Q: A tryptophan sits on a strand at this site of a DUF1922 domain-containing protein from Methanomicrobiaceae. How does the minibinder meet it?

Target: MYRVIRCPGCQTFTYVDPYQHWKLCHICGEVIDASRAPVYLEVLNHRDADDLICRLESFLNDVGREDLDEDEKSKLRSEYTRWVRSRMT

Starting binder: SSLEEDAEELKEALEDVGIDASGVTPENVKDYADNAVDLAKQYIDYLEAVLNGGKPKKSKKAKKKGGKSLKERLKEARELLKKVKKLKKKLNQ

A model of the two together, with the target as the first chain:
């Protein structure tokens, strides 16, 4: 599973594959410790990560918010799981 | 050299450039060395892009982070890559 995370330095969304220990933040150049980064969402592949990050950033920017609350994050995770199941027939 | 010595060598190389290497152990040093090679390459690519007029946007202080110029940081990243590639090759022997 790929892990969607936030850069602790600039809060941009990014992702790591299952084997990465570090990720260089492409926005601010900080080295993110992947083992300590809080997991925002787990996704199956990098395409889902890219799509979800794009949609998250667009939504937060449109509504002028910096983050989802914990209930919204929980709903997002459930909706992703349901969406994945609808593609696997 | 032993895996304990190799783990310490990797930790020192990473810490010299400011990267937290506390997770490196003799048991995982081979995996961490692979990751360190990839990280060093990402760092070089990032710094080269910034130096050649690339983004990041609006981070005017990013050029002077830690008091070092981008060219000095690129030199350090290239030296890190050399060290961790050599260590990775040794670990695969």
């Amino acid at each position: 599973m790929y892990r969607v995370i936030r850069c602790p330095g600039c809060q941009t969304f990014t992702y790591v594959d299952p084997y990465q220990h570090w990720k260089l933040c492409h926005i601010c150049g900080e080295v993110i410790d992947a083992s300590r980064a809080p997991v925002y969402l787990e996704v199956l592949n990098h395409r889902d990560a890219d799509d979800l990050i794009c949609r998250l950033e667009s939504f937060l920017n449109d509504v002028g918010r910096e983050d989802l609350d914990e209930d919204e994050k929980s709903k997002l995770r459930s909706e992703y799981t349901r969406w994945v199941r609808s593609r696997m027939t | 050299s032993s895996l304990e010595e190799d783990a310490e060598e990797l930790k020192e190389a990473l810490e010299d450039v400011g990267i937290d290497a506390s997770g490196v152990t003799p048991e995982n040093v081979k995996d961490y060395a692979d990751n360190a090679v990839d990280l060093a390459k990402q760092y070089i690519d990032y710094l080269e892009a910034v130096l050649n007029g690339g983004k990041p946007k609006k981070s005017k202080k990013a050029k002077k982070k830690g008091g070092k110029s981008l060219k000095e940081r690129l030199k350090e990243a290239r030296e890190l890559l050399k060290k961790v590639k050599k260590l990775k090759k040794k670990l695969n022997q």

A: The binder's Leu14, Ile19, Tyr32, Asn35 and Leu39 surround that residue, target Trp22, while binder helix 2 continues past target Leu24. All structures and outcomes here are computed, with no experimental confirmation.

Q: What does the candidate N35L+A36P do?

A: Predicted affinity is far lower, with no reliable pose. Leucine cannot make binder Asn35's hydrogen bonds to the backbone of target Tyr19 and His21, and proline may distort helix 2.

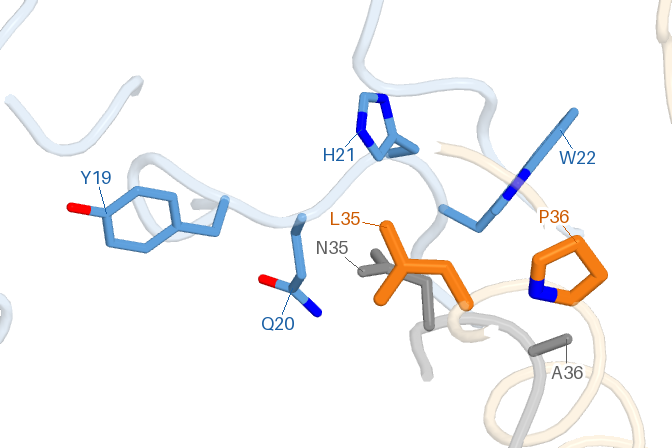
N35L+A36P beside target Tyr19, His21 and Trp22, with old side chains gray, new ones orange and target residues blue. Throughout, dashed lines are the polar contacts of just the one model drawn; the text counts only contacts that most of the models share.

Q: And D20T+A36I+Y46R?

A: A large predicted loss, leaving the placement uncertain. Possible costs are binder Asp20's salt bridge to target Arg36 and binder Tyr46's packing against target Leu24 and Gly29.

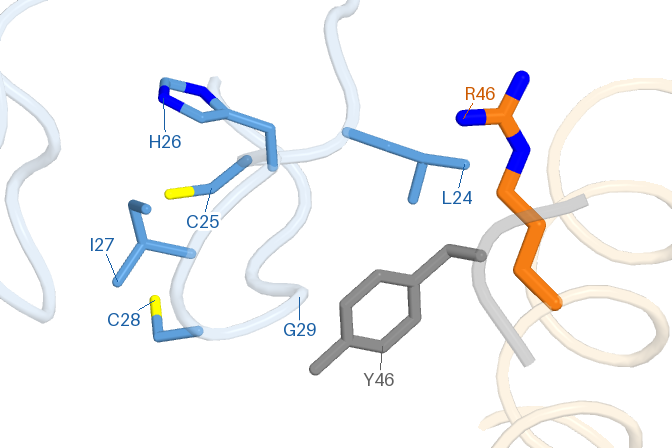
Y46R near target Leu24 and Gly29.

Q: How does N35D+K57A fare?

A: Predicted affinity is higher, so this becomes the parent sequence. Binder Asp35 keeps the hydrogen bond to target His21's backbone, though not Tyr19's, and Ala57 grazes target Ile27. Binder Tyr46 gains a bond to target Gly29's backbone. Neither substitution can be credited alone.

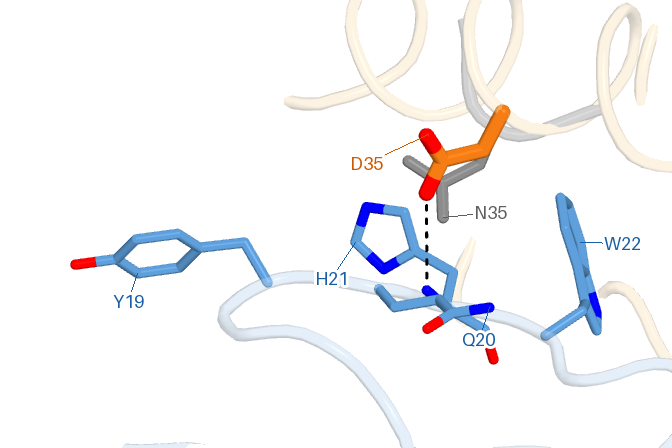
N35D beside target Tyr19, His21 and Trp22.

Q: What about I19K+Y46M+A57V?

A: It is expected to reduce affinity sharply, and no dependable complex emerges. Lysine brings charge where binder Ile19 covers target Trp22 and Val31. Methionine lacks the ring and hydroxyl that Tyr46 presents to target Cys28 and Gly29.

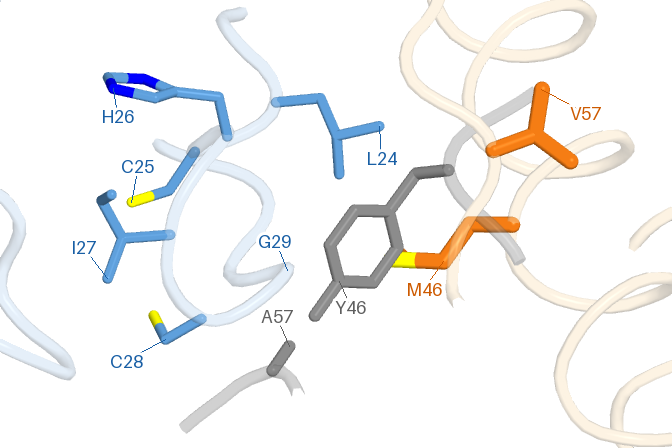
Y46M+A57V near target Ile27, Cys28 and Gly29.

Q: And L14M+Y32R+Y43G?

A: Predicted affinity is much lower, without a trustworthy pose. Two binder side chains around target Trp22 change together, while glycine removes the packing on target Leu24 and may loosen helix 2.

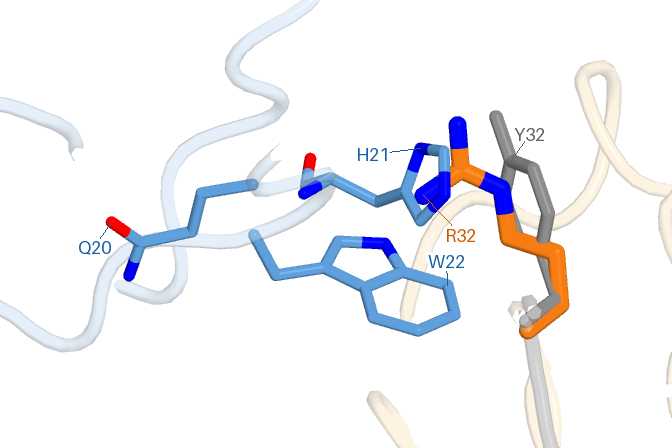
Y32R, laid onto the earlier design's pose, beside target His21 and Trp22.

Q: What comes of Y32M+K61A?

A: A predicted loss. Binder Met32 still lies against target His21 and Trp22 but lacks tyrosine's hydrogen bond to His21. That may outweigh binder Ala61's new backbone bond with target Cys28.

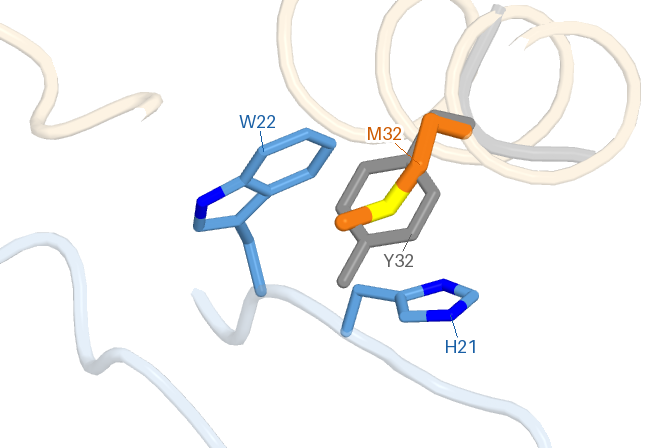
Y32M against target His21 and Trp22.

Q: And D31N+K58Q+K60Y?

A: Predicted affinity is essentially unchanged, and the parent sequence stays. Binder Asn31 only brushes target His21, as aspartate does. Binder position 58 gives up its contact with target Ile27, which Tyr60 now touches lightly.

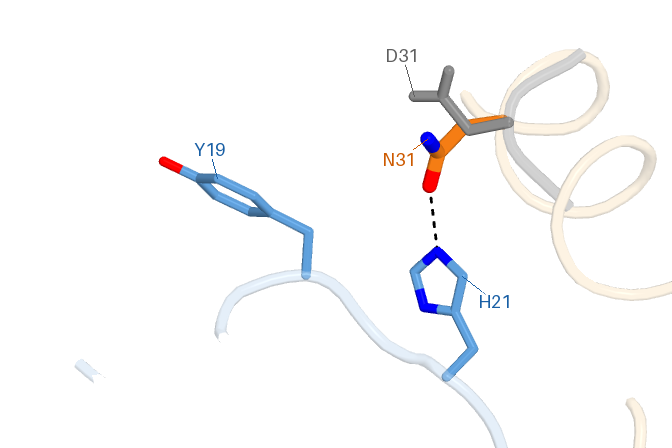
D31N near target Tyr19 and His21.

Q: How about D31L+Q42V?

A: The predicted loss is large, with no clear binding arrangement. Binder Asp31 and Gln42 make only slight target contacts in the parent sequence, so these explain little. Valine's poor fit to helices might contribute.

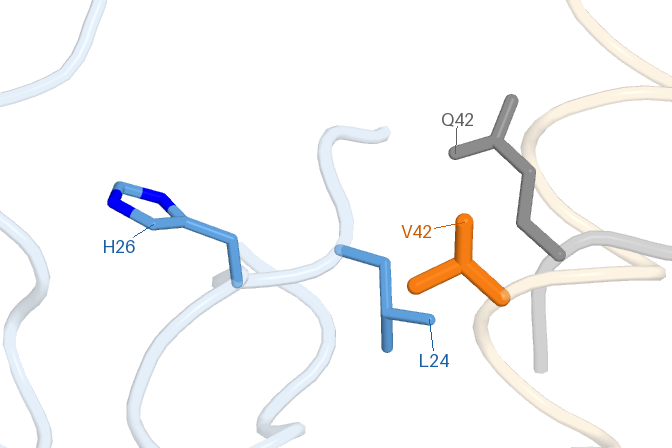
Q42V near target Leu24 and His26.

Q: What does D31E+Y32F+A57I do?

A: It is expected to reduce affinity. The longer Glu31 reaches target His21 with a hydrogen bond, but Phe32, lacking a hydroxyl, loses its own bond there. Binder Ile57 makes no lasting contact.

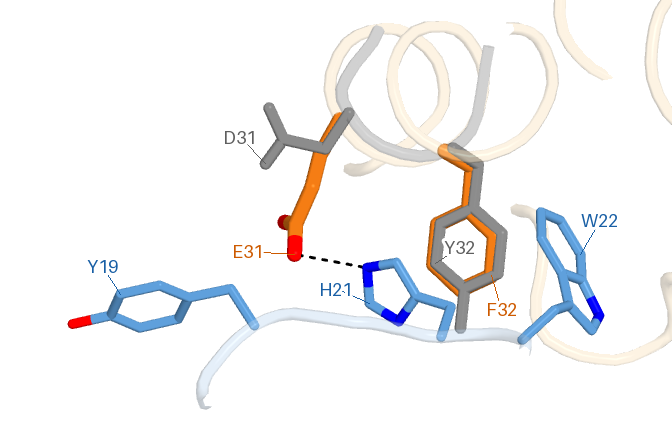
Y32F+D31E beside target His21 and Trp22.

Q: And S22D+Y32M?

A: Predicted affinity is lower. Binder Asp22 forms no salt bridge with nearby target Arg36, so perhaps nothing makes up for position 32 again losing its bond to target His21.

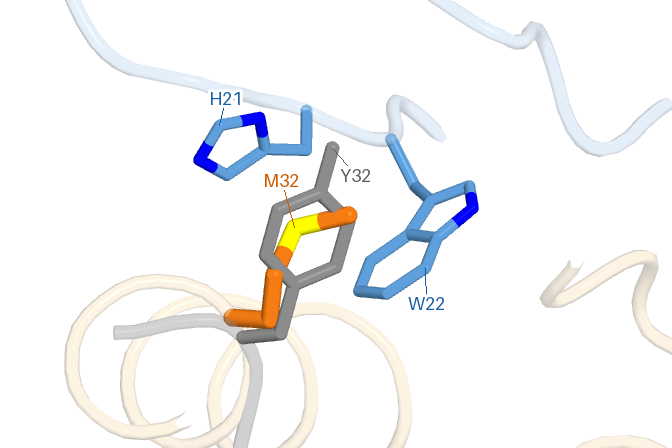
Y32M beside target His21 and Trp22.

Q: What happens with Y43I+Y46F+K61A?

A: A predicted gain, making this the parent sequence. Binder Ile43 maintains contact with target Leu24, and Ala61 skims target Glu30. Phe46 gives up tyrosine's backbone hydrogen bonds but rests on target Leu24, Cys28 and Gly29. This patch seems content with nonpolar packing, though no substitution is isolated.

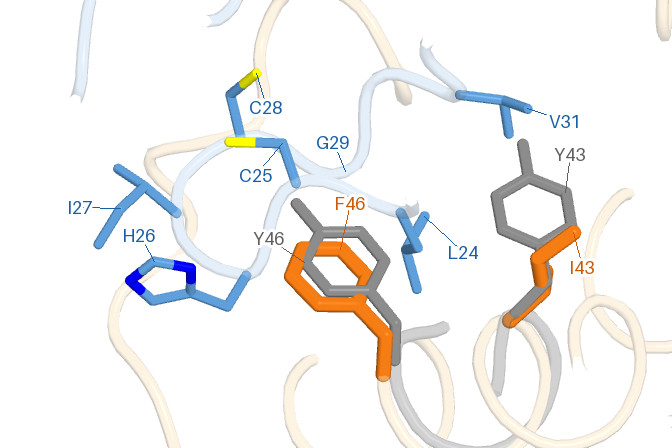
Y46F+Y43I near target Leu24, Cys28 and Gly29.

Q: And I43E+F46I+A62G?

A: Predicted affinity is far lower, and the pose is unresolved. Glutamate puts charge beside greasy target Leu24, isoleucine replaces the flat ring over target Gly29, and glycine may weaken binder helix 3.

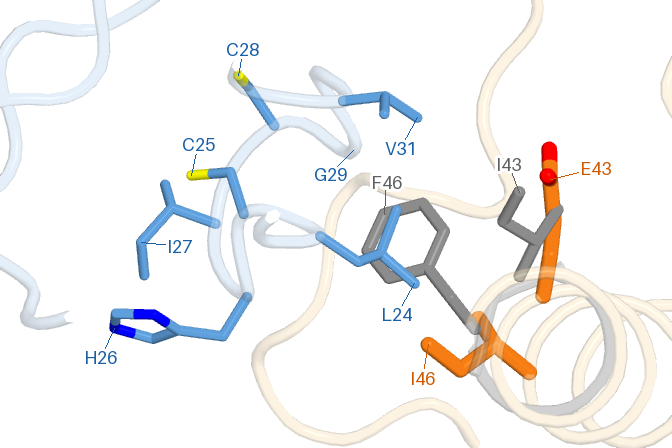
F46I+I43E near target Leu24, Cys28 and Gly29.

Q: How does D31T+Y32F+L39I fare?

A: This candidate is expected to reduce affinity. Binder Ile39 adds contacts with target Lys23 and Leu24, but Ile43 loses its hold on Leu24. Phe32 again lacks the bond to target His21, which Thr31 hardly reaches.

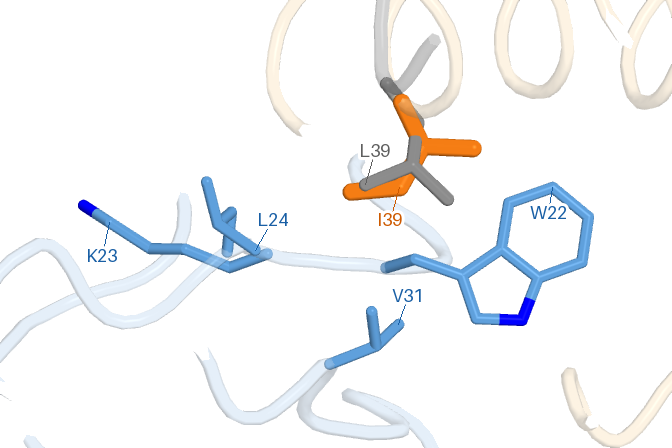
L39I among target Trp22, Lys23, Leu24 and Val31.

Q: And L39V+K55S?

A: A predicted loss. The shorter Val39 retains target Trp22 but not Val31. Binder Ile19 and Ile43 pick up that valine, with Ile43 leaving target Leu24, while Ser55 drops a light contact with target His26. Leucine may fill position 39 better.

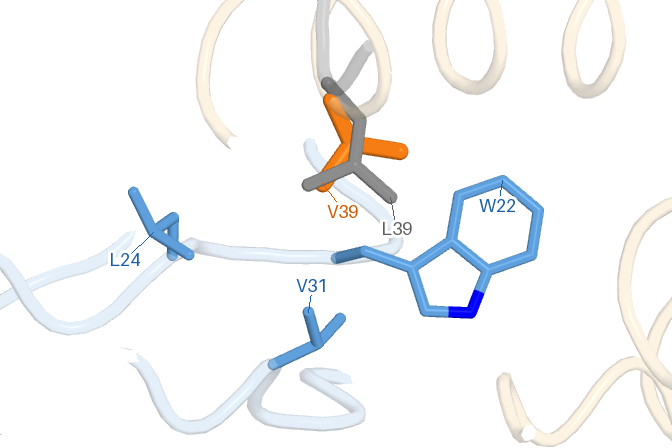
L39V near target Trp22, Leu24 and Val31.

Q: What about S22E+Q42Y+F46N?

A: Predicted affinity is much lower, even though binder Glu22 forms a salt bridge with target Arg36. Asn46 no longer covers target Cys28 and Gly29, and Tyr42 meets target Leu24 more lightly than glutamine does. The lost packing probably dominates.

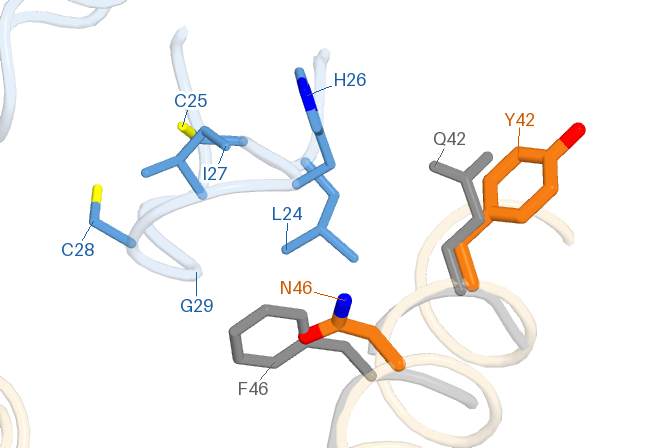
F46N+Q42Y near target Leu24, Cys28 and Gly29.

Q: And G23D+D31Y+Y32M?

A: It is expected to enhance affinity and becomes the parent sequence. Where glycine makes no stable contact, binder Asp23 lies against target His21, hydrogen-bonds to Ser35 and pairs with Arg36, despite the like charge of nearby Asp33. Binder Tyr31 rests on target Tyr19 and bonds to its backbone. These additions may offset the hydrogen bond that Met32 gives up.

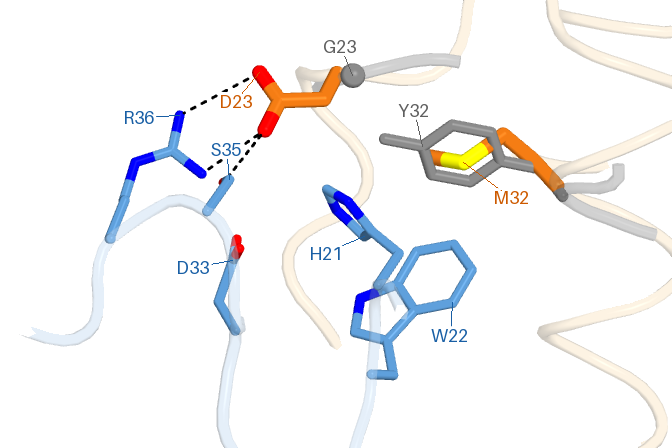
Y32M+G23D near target His21, Trp22, Ser35 and Arg36.

Q: What does D23S+A36Q do?

A: It brings a large predicted loss and no credible pose. Serine cannot keep binder Asp23's salt bridge to target Arg36, and glutamine may crowd target Trp22 where the small Ala36 fits.

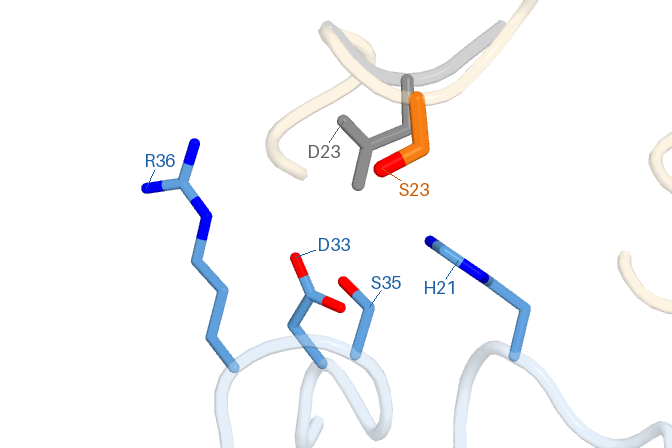
D23S near target His21, Ser35 and Arg36.

Q: And D20F+D23H+V24W?

A: Predicted affinity is lower. Both binder salt bridges to target Arg36 vanish, and binder Tyr31 loses target Tyr19. Phe20 preserves the backbone bond to target Trp22, and binder Trp24 contacts that residue as valine does, apparently without compensating.

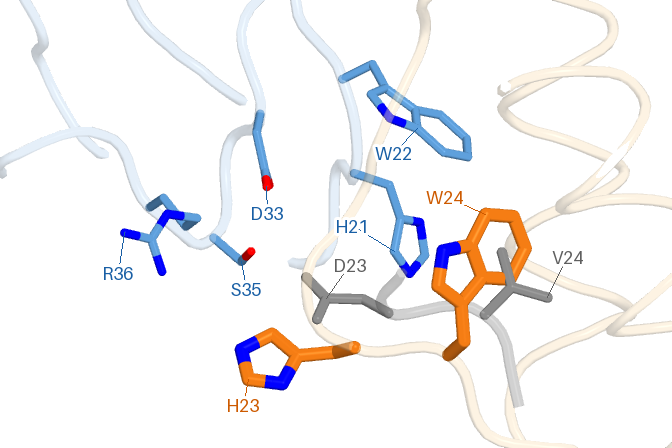
D23H+V24W near target Trp22, Ser35 and Arg36.

Q: Which design comes out best overall?

A: The one carrying N35D+K57A, Y43I+Y46F+K61A and G23D+D31Y+Y32M. Its interface is confidently modelled, and its predicted affinity is far higher than the starting binder's.

Final binder: SSLEEDAEELKEALEDVGIDASDVTPENVKYMADDAVDLAKQIIDFLEAVLNGGKPAKSKAAKKKGGKSLKERLKEARELLKKVKKLKKKLNQ

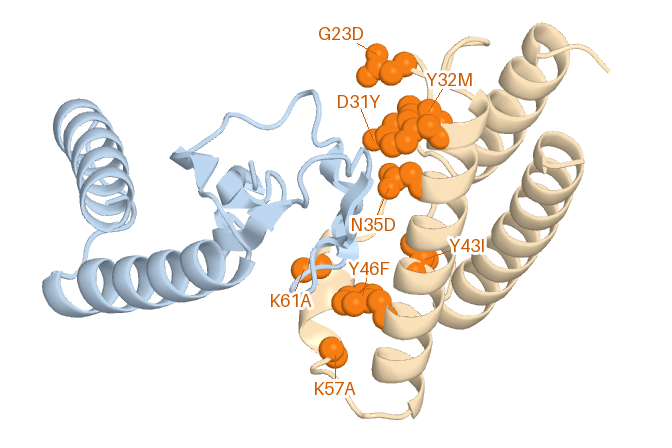
The final complex, with the target pale blue, the binder pale orange and side chains that differ from the start as orange spheres.

Q: What does this target want from a binder?

A: The predictions favor a nonpolar cradle for target Trp22, built from binder Leu14, Ile19, Val24, Met32 and Leu39. Binder Asp20 and Asp23 supply negative charge for target Arg36, while Asp35 and Tyr31 hydrogen-bond to the target backbone between Tyr19 and Trp22. Methionine at 32 comes out ahead only alongside Asp23 and Tyr31. Farther along, binder Gln42, a hydrophobic residue at 43 and an aromatic ring at 46 cover target Leu24, with the ring extending over Cys28 and Gly29.

The predictions disfavor charge at binder positions 19 and 43, losing the ring at 46, swapping Leu39 for isoleucine or valine, replacing Ala36 with proline or something bulkier, and removing the loop aspartates. Each of these changes comes with other substitutions, so its individual cost remains an inference.